The target is the cysteine protease Amb a 11.0101 from Ambrosia artemisiifolia: GSAPGSIDTDPNKDFIYANVTKIPDKVDWREKNAVTDVKGQGGCGSCWAFAAVVALEGINAIRTGKLVKFSEQQLVDCDMTNAGCDGGLMEPAFTYVIKHGGIAPEASYPYVGKRETCDKAKIKDVLKIDGRQNVPGLDEEALRKAVAHQPVATGIQLSGHGLQFYSEGVYTGDCGTEPNHGVGIVGYGENEKGIKFWTVKNSWGPTWGEKGYIHLQRGARKEGLCGVAMHSSFPIMNDPNPPKDDPNGPKDDPDAPKDPKF

The starting nanobody, numbered sequentially along its chain, is: EVQLVESGGGVVQPGGSLRLSCAASGFTISYYTMSWVRQAPGKGPEWVSSIASIFNFKMYADSVKGRFTISRDNSKNTLYLQMNSLRPEDTALYYCAKDALPGDYFVRSSQGTLVTVSS

Co-folded model of the target and the binder:
């Protein structure tokens, strides 16, 4: 394990859900009050921030029971490893949240749709996370294991005429495997026709697609349809109510032998 | 088996230019974020630049912005680093890495290519 107080960002660390064997046939985190309303990025190329925030809002709701909108604007303004409205990546956004004290609620740091000077006075009442991890790429079953536990940030390729005008149903068309847009995966399932899908939250407002969502066919190719399984990542937030008998946790009793943590 | 082979290093005067190459095998570089990392003598590894699979997004350390350009040729499965206006402090062993982003813990898995900037 990691040293106390350190943040585990090692890209070679084993996937925490690798050994999960029993997961539901369908998951929809919206039904578990873990997904906020669909947002709009406007004319700012900040999809990376919106994708990261879907995952952060999700894990916060799952761990704390409270659904809170978090601030994409803080990421756009303050995450200097990314390029604001000129683009970015979700993994560095998670690292920013880990290393720079957390992410503020949207109410504290509202979205304005352009990069502004980082306003640290607005960074209050933050969500903190304990780590982040990539889903093994080119592995839709690994992705399903991750999504069964929390919303996951990913990249997709938005190309092709049919996808531009997508309005409903499970999309099964070709959109390529060179991701150019960040989105959040909030679930998976199977429709009445037996077509398996991912439930994907976009950041182009609630009038795009299916009330701001797209259902992408699952199981179509190793990259995932539109590349959905190529570049997925998620934040780690430790369980606030761990089991009392944690076999790896040392006990606070000074006379008790400590469990190996380590 | 994943393998990365760097080349293009050498000795160059301050102000000069070099182009580093990283030939990849065992995986397709366009599917991953690829990075350049350097290690100066007696120092720890320093992230230099990345090019992401998503957006073709390019990132640079502050110390190299405006002087270095990362690129890739997917048909040759090869990553490049064009280094201009080289300075003595750019002297280091340069290597490429899969999925190594700013703030990550770096484990070198290749030999690298040595760049020496001296008059």
């Amino acid at each position: 394990g990691s040293a106390p107080g350190s943040i585990d960002t090692d890209p070679n660390k084993d996937f925490i859900y690798a050994n999960v064997t029993k997961i539901p046939d369908k998951v929809d985190w919206r039904e578990k009050n873990a997904v906020t309303d669909v947002k709009g990025q406007g004319g700012c190329g900040s999809c990376w921030a919106f994708a990261a925030v879907v995952a952060l809002e999700g894990i916060n709701a799952i761990r704390t029971g409270k659904l809170v909108k978090f601030s994409e604007q803080q990421l756009v303004d303050c995450d200097m490893t990314n390029a604001g409205c000129d683009g970015g990546l979700m993994e560095p956004a998670f690292t920013y949240v880990i290393k720079h004290g957390g992410i503020a609620p949207e109410a504290s740091y509202p979205y304005v749709g352009k990069r502004e000077t980082c306003d640290k006075a607005k960074i209050k009442d933050v969500l903190k996370i304990d780590g982040r991890q990539n889903v093994p790429g080119l592995d839709e079953e690994a992705l399903r294991k991750a999504v069964a536990h929390q919303p996951v940030a990913t990249g997709i390729q938005l190309s092709g005429h049919g996808l531009q005008f997508y309005s409903e149903g499970v999309y099964t068309g070709d959109c390529g495997t060179e991701p150019n847009h960040g989105v959040g995966i909030v679930g998976y399932g199977e429709n009445e026709k037996g077509i398996k899908f991912w439930t994907v939250k976009n950041s182009w407002g609630p009038t795009w697609g299916e009330k701001g969502y797209i259902h992408l066919q699952r199981g179509a190719r190793k990259e995932g349809l539109c590349g959905v399984a190529m570049h997925s990542s998620f934040p780690i937030m430790n369980d606030p109510n761990p089991p009392k008998d944690d076999p790896n946790g040392p006990k606070d009793d000074p006379d008790a032998p400590k469990d190996p943590k380590f | 088996e994943v393998q990365l082979v760097e080349s293009g290093g050498g000795v160059v005067q301050p102000g000069g230019s070099l182009r580093l190459s990283c030939a990849a095998s065992g995986f397709t570089i366009s599917y991953y974020t690829m990075s350049w990392v350097r290690q100066a003598p007696g120092k720890g590894p320093e992230w230099v630049s990345s090019i992401a699979s998503i957006f073709n997004f390019k990132m640079y350390a502050d110390s190299v912005k405006g002087r270095f350009t990362i690129s890739r040729d997917n048909s040759k499965n090869t990553l490049y680093l064009q280094m201009n206006s080289l300075r003595p402090e750019d002297t280091a062993l340069y290597y490429c890495a899969k999925d190594a982003l700013p703030g990550d813990y770096f484990v070198r898995s290749s030999q690298g290519t040595l760049v020496t900037v001296s008059s």

All structures and binding effects here are computed, and it would take experiments to confirm them.

What happens when the binder's F becomes L at position 55? Computed binding goes down sharply. F55 rests against target C47, N180 and H181 and shares a backbone hydrogen bond with target P179, whereas the variant has no reliable modelled placement. Leucine is also hydrophobic, so the site probably needs the breadth of the phenyl ring. The starting sequence remains the working design.

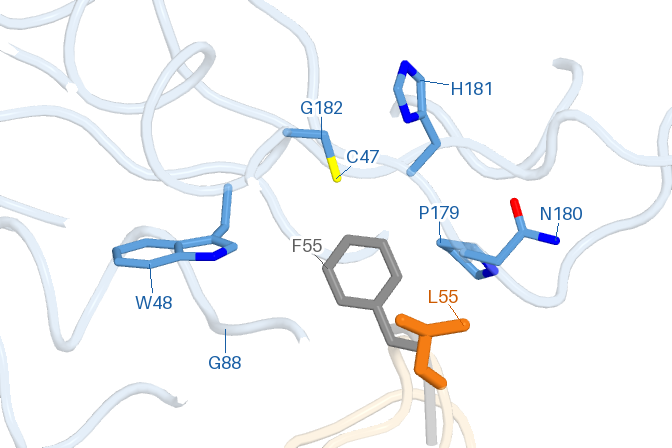
F to L at position 55, with the old side chain in gray, the new one in orange and target residues, including C47, P179, N180 and H181, in blue. Dashes in these pictures mark polar contacts in a single prediction; the text goes by what most predictions agree on, which may be fewer bonds.

How does Y to N at position 31 fare? This variant is predicted to bind far worse. Binder Y31 lies against target L138 and M230 and hydrogen-bonds to target E223, but with asparagine the model finds no convincing complex. A short amide likely cannot cover that nonpolar surface, and Y31 stays.

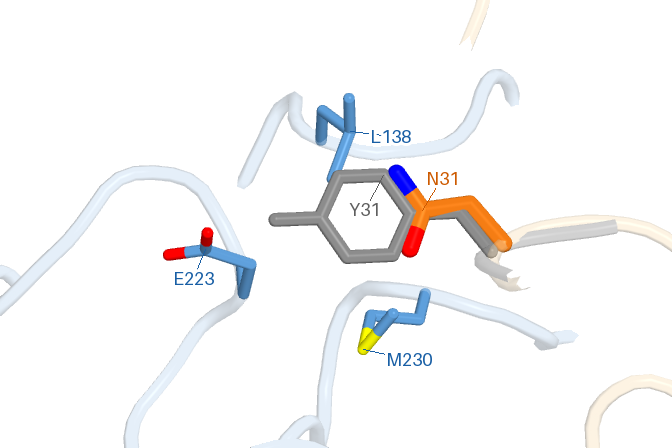
Y to N at position 31, beside target L138, E223 and M230.

What about Y to K at position 31? The swap is predicted to be very harmful and is dropped. Lysine could in principle pair with target E223, yet no dependable binding arrangement emerges. A complementary charge apparently cannot replace a ring against target L138 and M230.

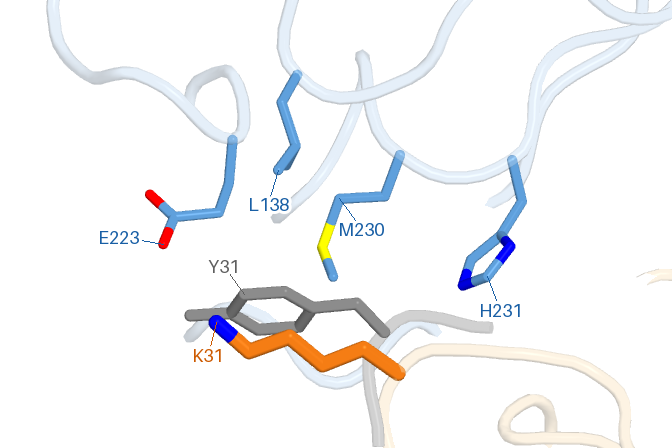
Y to K at position 31, with target L138, E223, M230 and H231.

What does I to N at position 54 do? It makes the nanobody much less likely to bind, by the model. Binder I54 nestles among target L89, M90, P179, N180 and H231, while the variant cannot be placed with confidence. Burying a polar amide in this largely nonpolar site is probably costly, so the swap is set aside.

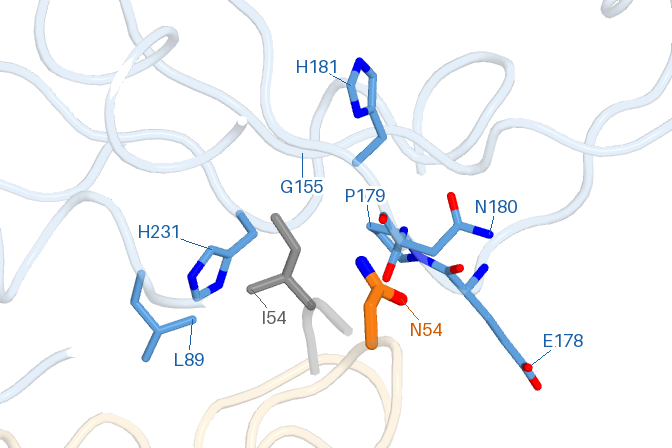
I to N at position 54, laid onto the earlier design's pose, near target L89, P179, N180 and H231.

How does the model respond to F to H at position 55? Computed binding falls steeply, and F55 is retained. No trustworthy pose remains to preserve the contacts with target C47, N180 and H181. Histidine is aromatic but smaller and more polar, which together with the leucine result suggests that both size and nonpolar character matter.

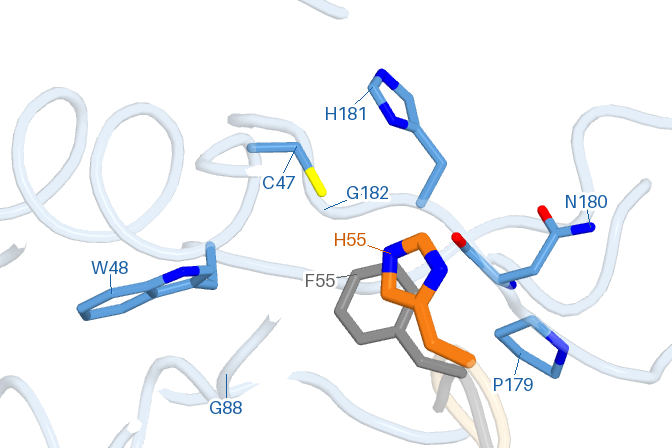
F to H at position 55, among target C47, P179, N180 and H181.

What follows from S to R at position 30? The variant is predicted to bind far better and becomes the working design. Serine has no consistent partner, while arginine forms a salt bridge with target E223 and hydrogen bonds with target T177, including its backbone. Binder F55 also gains contact with target L89, M90 and G155. The long, positive side chain seems to reach polar groups that serine leaves unused.

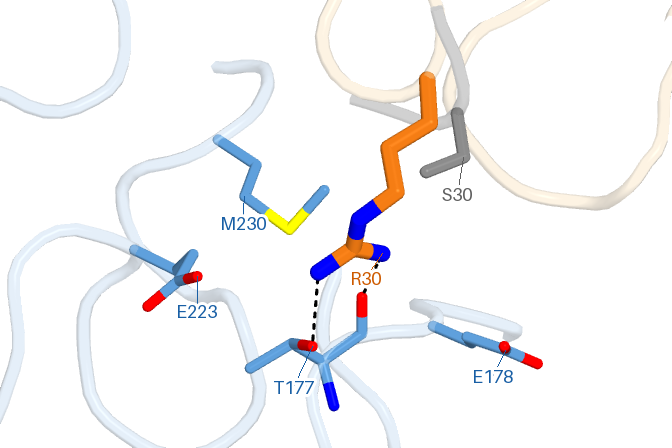
S to R at position 30, with target T177, E178 and E223.

Does I to L at position 54 make a difference? Computed binding goes up, and L54 is carried forward. In the working design, isoleucine touches target L89, P179 and H231; leucine keeps these and adds M90, N180 and H181. Binder F55 gives up its recent contacts with target L89, M90 and G155. Since the two side chains are equal in size, branching farther from the backbone probably fits this site better.

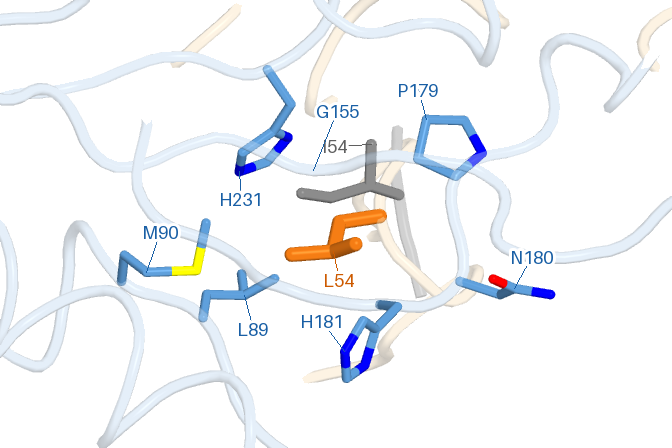
I to L at position 54, surrounded by target L89, M90, P179, N180, H181 and H231.

What is the effect of Y to D at position 31? It is predicted to be strongly deleterious and is not kept. The tyrosine now lies against target L138, K222, E223 and M230, still hydrogen-bonded to E223, while aspartate yields no credible complex. Besides removing the ring, it may repel the negative charge of target E223.

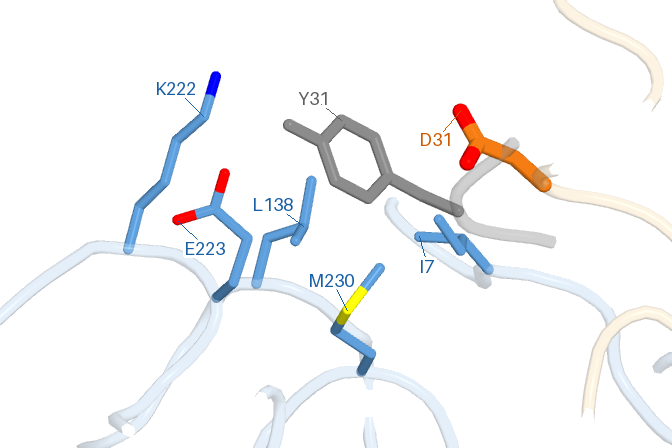
Y to D at position 31, near target L138, K222, E223 and M230.

Where does A to Q at position 100 lead? The nanobody is more likely to bind, by the model, so Q100 joins the working design. Alanine makes no lasting contact, and glutamine only grazes target P11. The contacts do not really explain this gain.

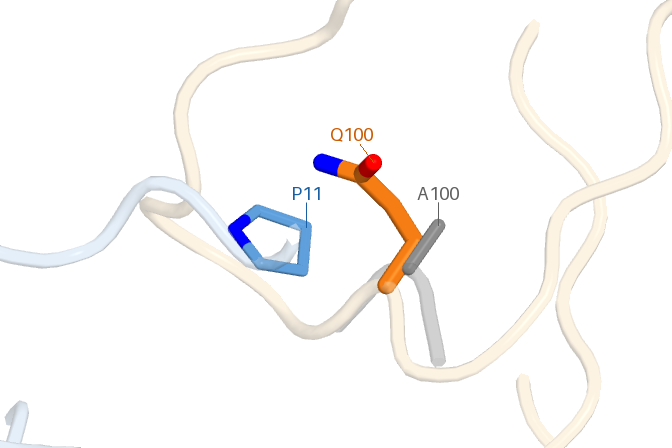
A to Q at position 100, next to target P11.

How does D to E at position 104 turn out? The variant is predicted to bind much worse, so D104 stays. Both acids form a salt bridge with target R132, but only aspartate also fits against target T9 and P11. Binder Y105 loses its backbone hydrogen bond to target T9 and its contact with target D10. A new salt bridge from binder R30 to target E178 and a contact from binder F57 to target N82 do not compensate. The extra methylene may push the loop away from the target's N-terminal stretch.

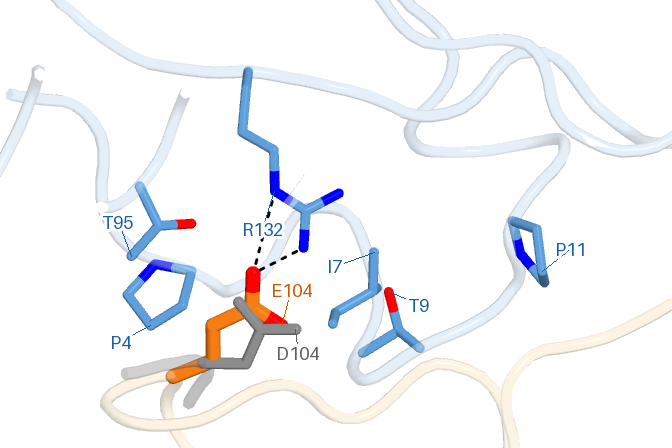
D to E at position 104, with target T9, P11 and R132.

What comes of A to I at position 52? Computed binding drops a long way, and the swap is discarded. Binder A52 sits against target L89, and with isoleucine the model cannot settle on a complex. There is probably too little room for a bulky, branched side chain.

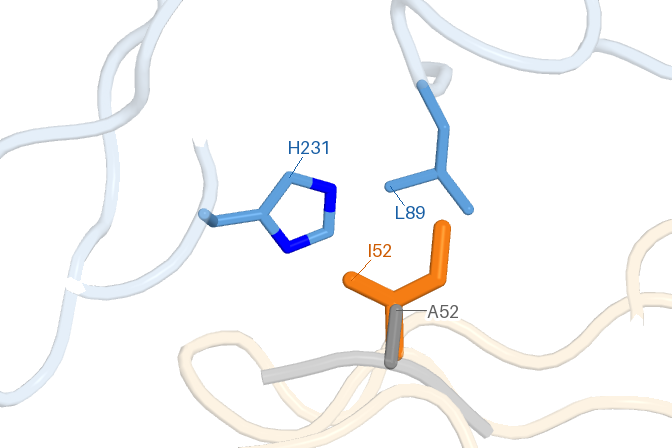
A to I at position 52, laid onto the earlier design's pose, beside target L89 and H231.

How does P to F at position 102 compare with the working design? It is predicted to be harmful, and proline remains. Proline just brushes target T95, whereas phenylalanine leans on target T81. Binder D99 and Y105 gain contacts with target N12 and T9, respectively. However, binder S53 loses its hydrogen bond to target H231, and binder L54 and M59 part from target H181 and P92. The larger ring may shift the nanobody at the expense of more useful contacts.

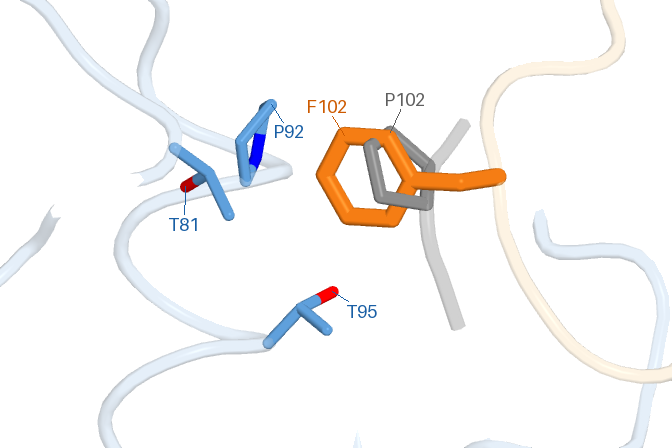
P to F at position 102, near target T81, P92 and T95.

What happens with Y to F at position 31? Computed binding goes down, so tyrosine is kept. Phenylalanine preserves the packing against target L138, E223 and M230 but lacks the hydroxyl that bonds to E223. The loss is milder than with N, K or D, suggesting that the ring does much of the work and the hydrogen bond adds to it.

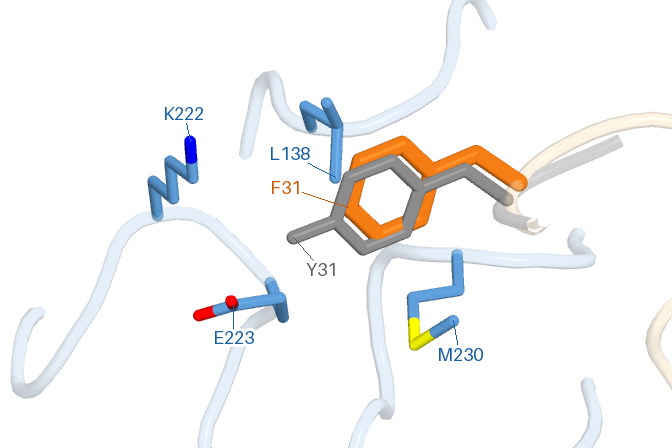
Y to F at position 31, against target L138, K222, E223 and M230.

What does D to G at position 99 change? The variant is less likely to bind, by the model, and is left behind. Aspartate lightly touches target P11 and N134, while glycine has no regular contact, and the backbone hydrogen bond between binder Y105 and target T9 disappears. Glycine's flexibility may loosen the loop that presents Y105.

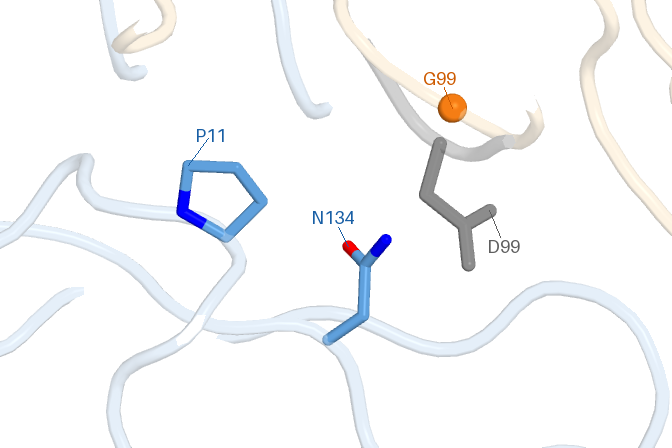
D to G at position 99, with target P11 and N134.

How does Y to L at position 32 play out? The swap is predicted to be deleterious, and Y32 stays. Tyrosine skims target G137 and L138, whereas leucine maintains no contact. Such light contacts hardly account for the result, though the ring may help support the binder loop carrying R30 and Y31.

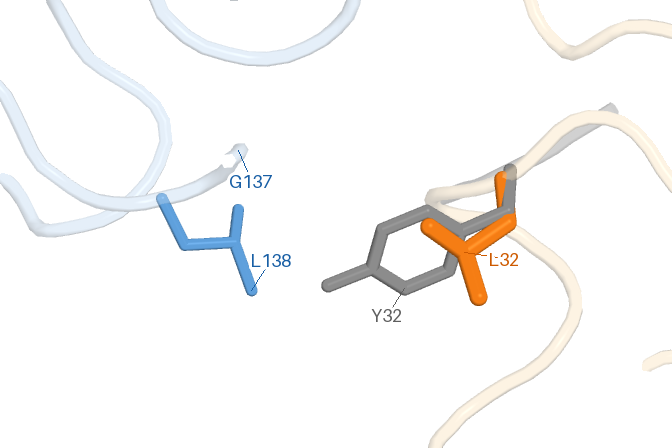
Y to L at position 32, beside target G137 and L138.

What results from V to N at position 107? It is predicted to be beneficial and enters the working design. Valine scarcely reaches target N12, while asparagine packs against it and hydrogen-bonds to target D10. An amide appears to suit this polar stretch better than a hydrocarbon does.

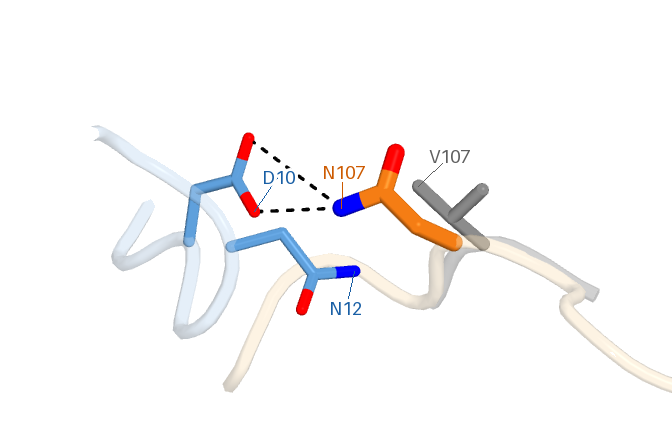
V to N at position 107, with target D10 and N12.

The best design overall combines S to R at position 30, I to L at position 54, A to Q at position 100 and V to N at position 107, and is predicted to bind far better than the start: EVQLVESGGGVVQPGGSLRLSCAASGFTIRYYTMSWVRQAPGKGPEWVSSIASLFNFKMYADSVKGRFTISRDNSKNTLYLQMNSLRPEDTALYYCAKDQLPGDYFNRSSQGTLVTVSS

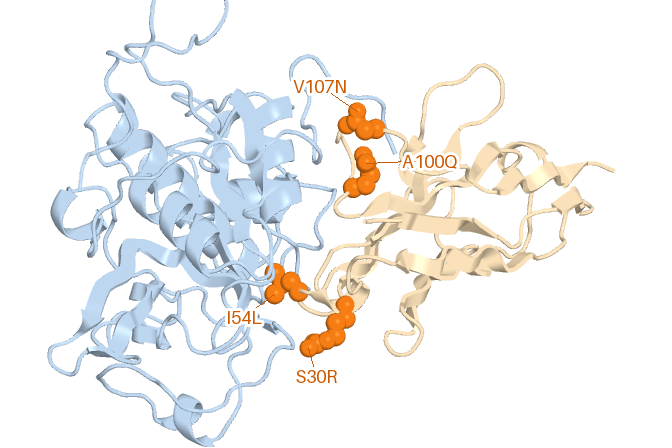
The whole final complex, with the target in pale blue, the binder in pale orange and the side chains that differ from the start as orange spheres.

For this target, the predictions favor a closely fitted hydrophobic center: binder L54 among target L89, M90, P179 and H231, binder F55 against target C47, N180 and H181, and a small alanine at binder position 52. Binder S53, F57, M59 and L101 add contacts, though no variant tests them. Around target E223, the model prefers a long, positive R30 and a Y31 that supplies both a hydroxyl and a ring to cover target L138 and M230.

Along target T9 to N12, the predictions favor polar partners of suitable length: the binder's short D104, which also pairs with target R132, the backbone of Y105 and an amide at 107. Binder Y32, D99, Q100 and P102 are preferred over the alternatives tried despite making little contact. The changes to avoid, by the model, are losing the ring at 31, adding bulk at 52 or 102, putting a polar group at 54, using a smaller or more polar residue at 55, and lengthening the acid at 104.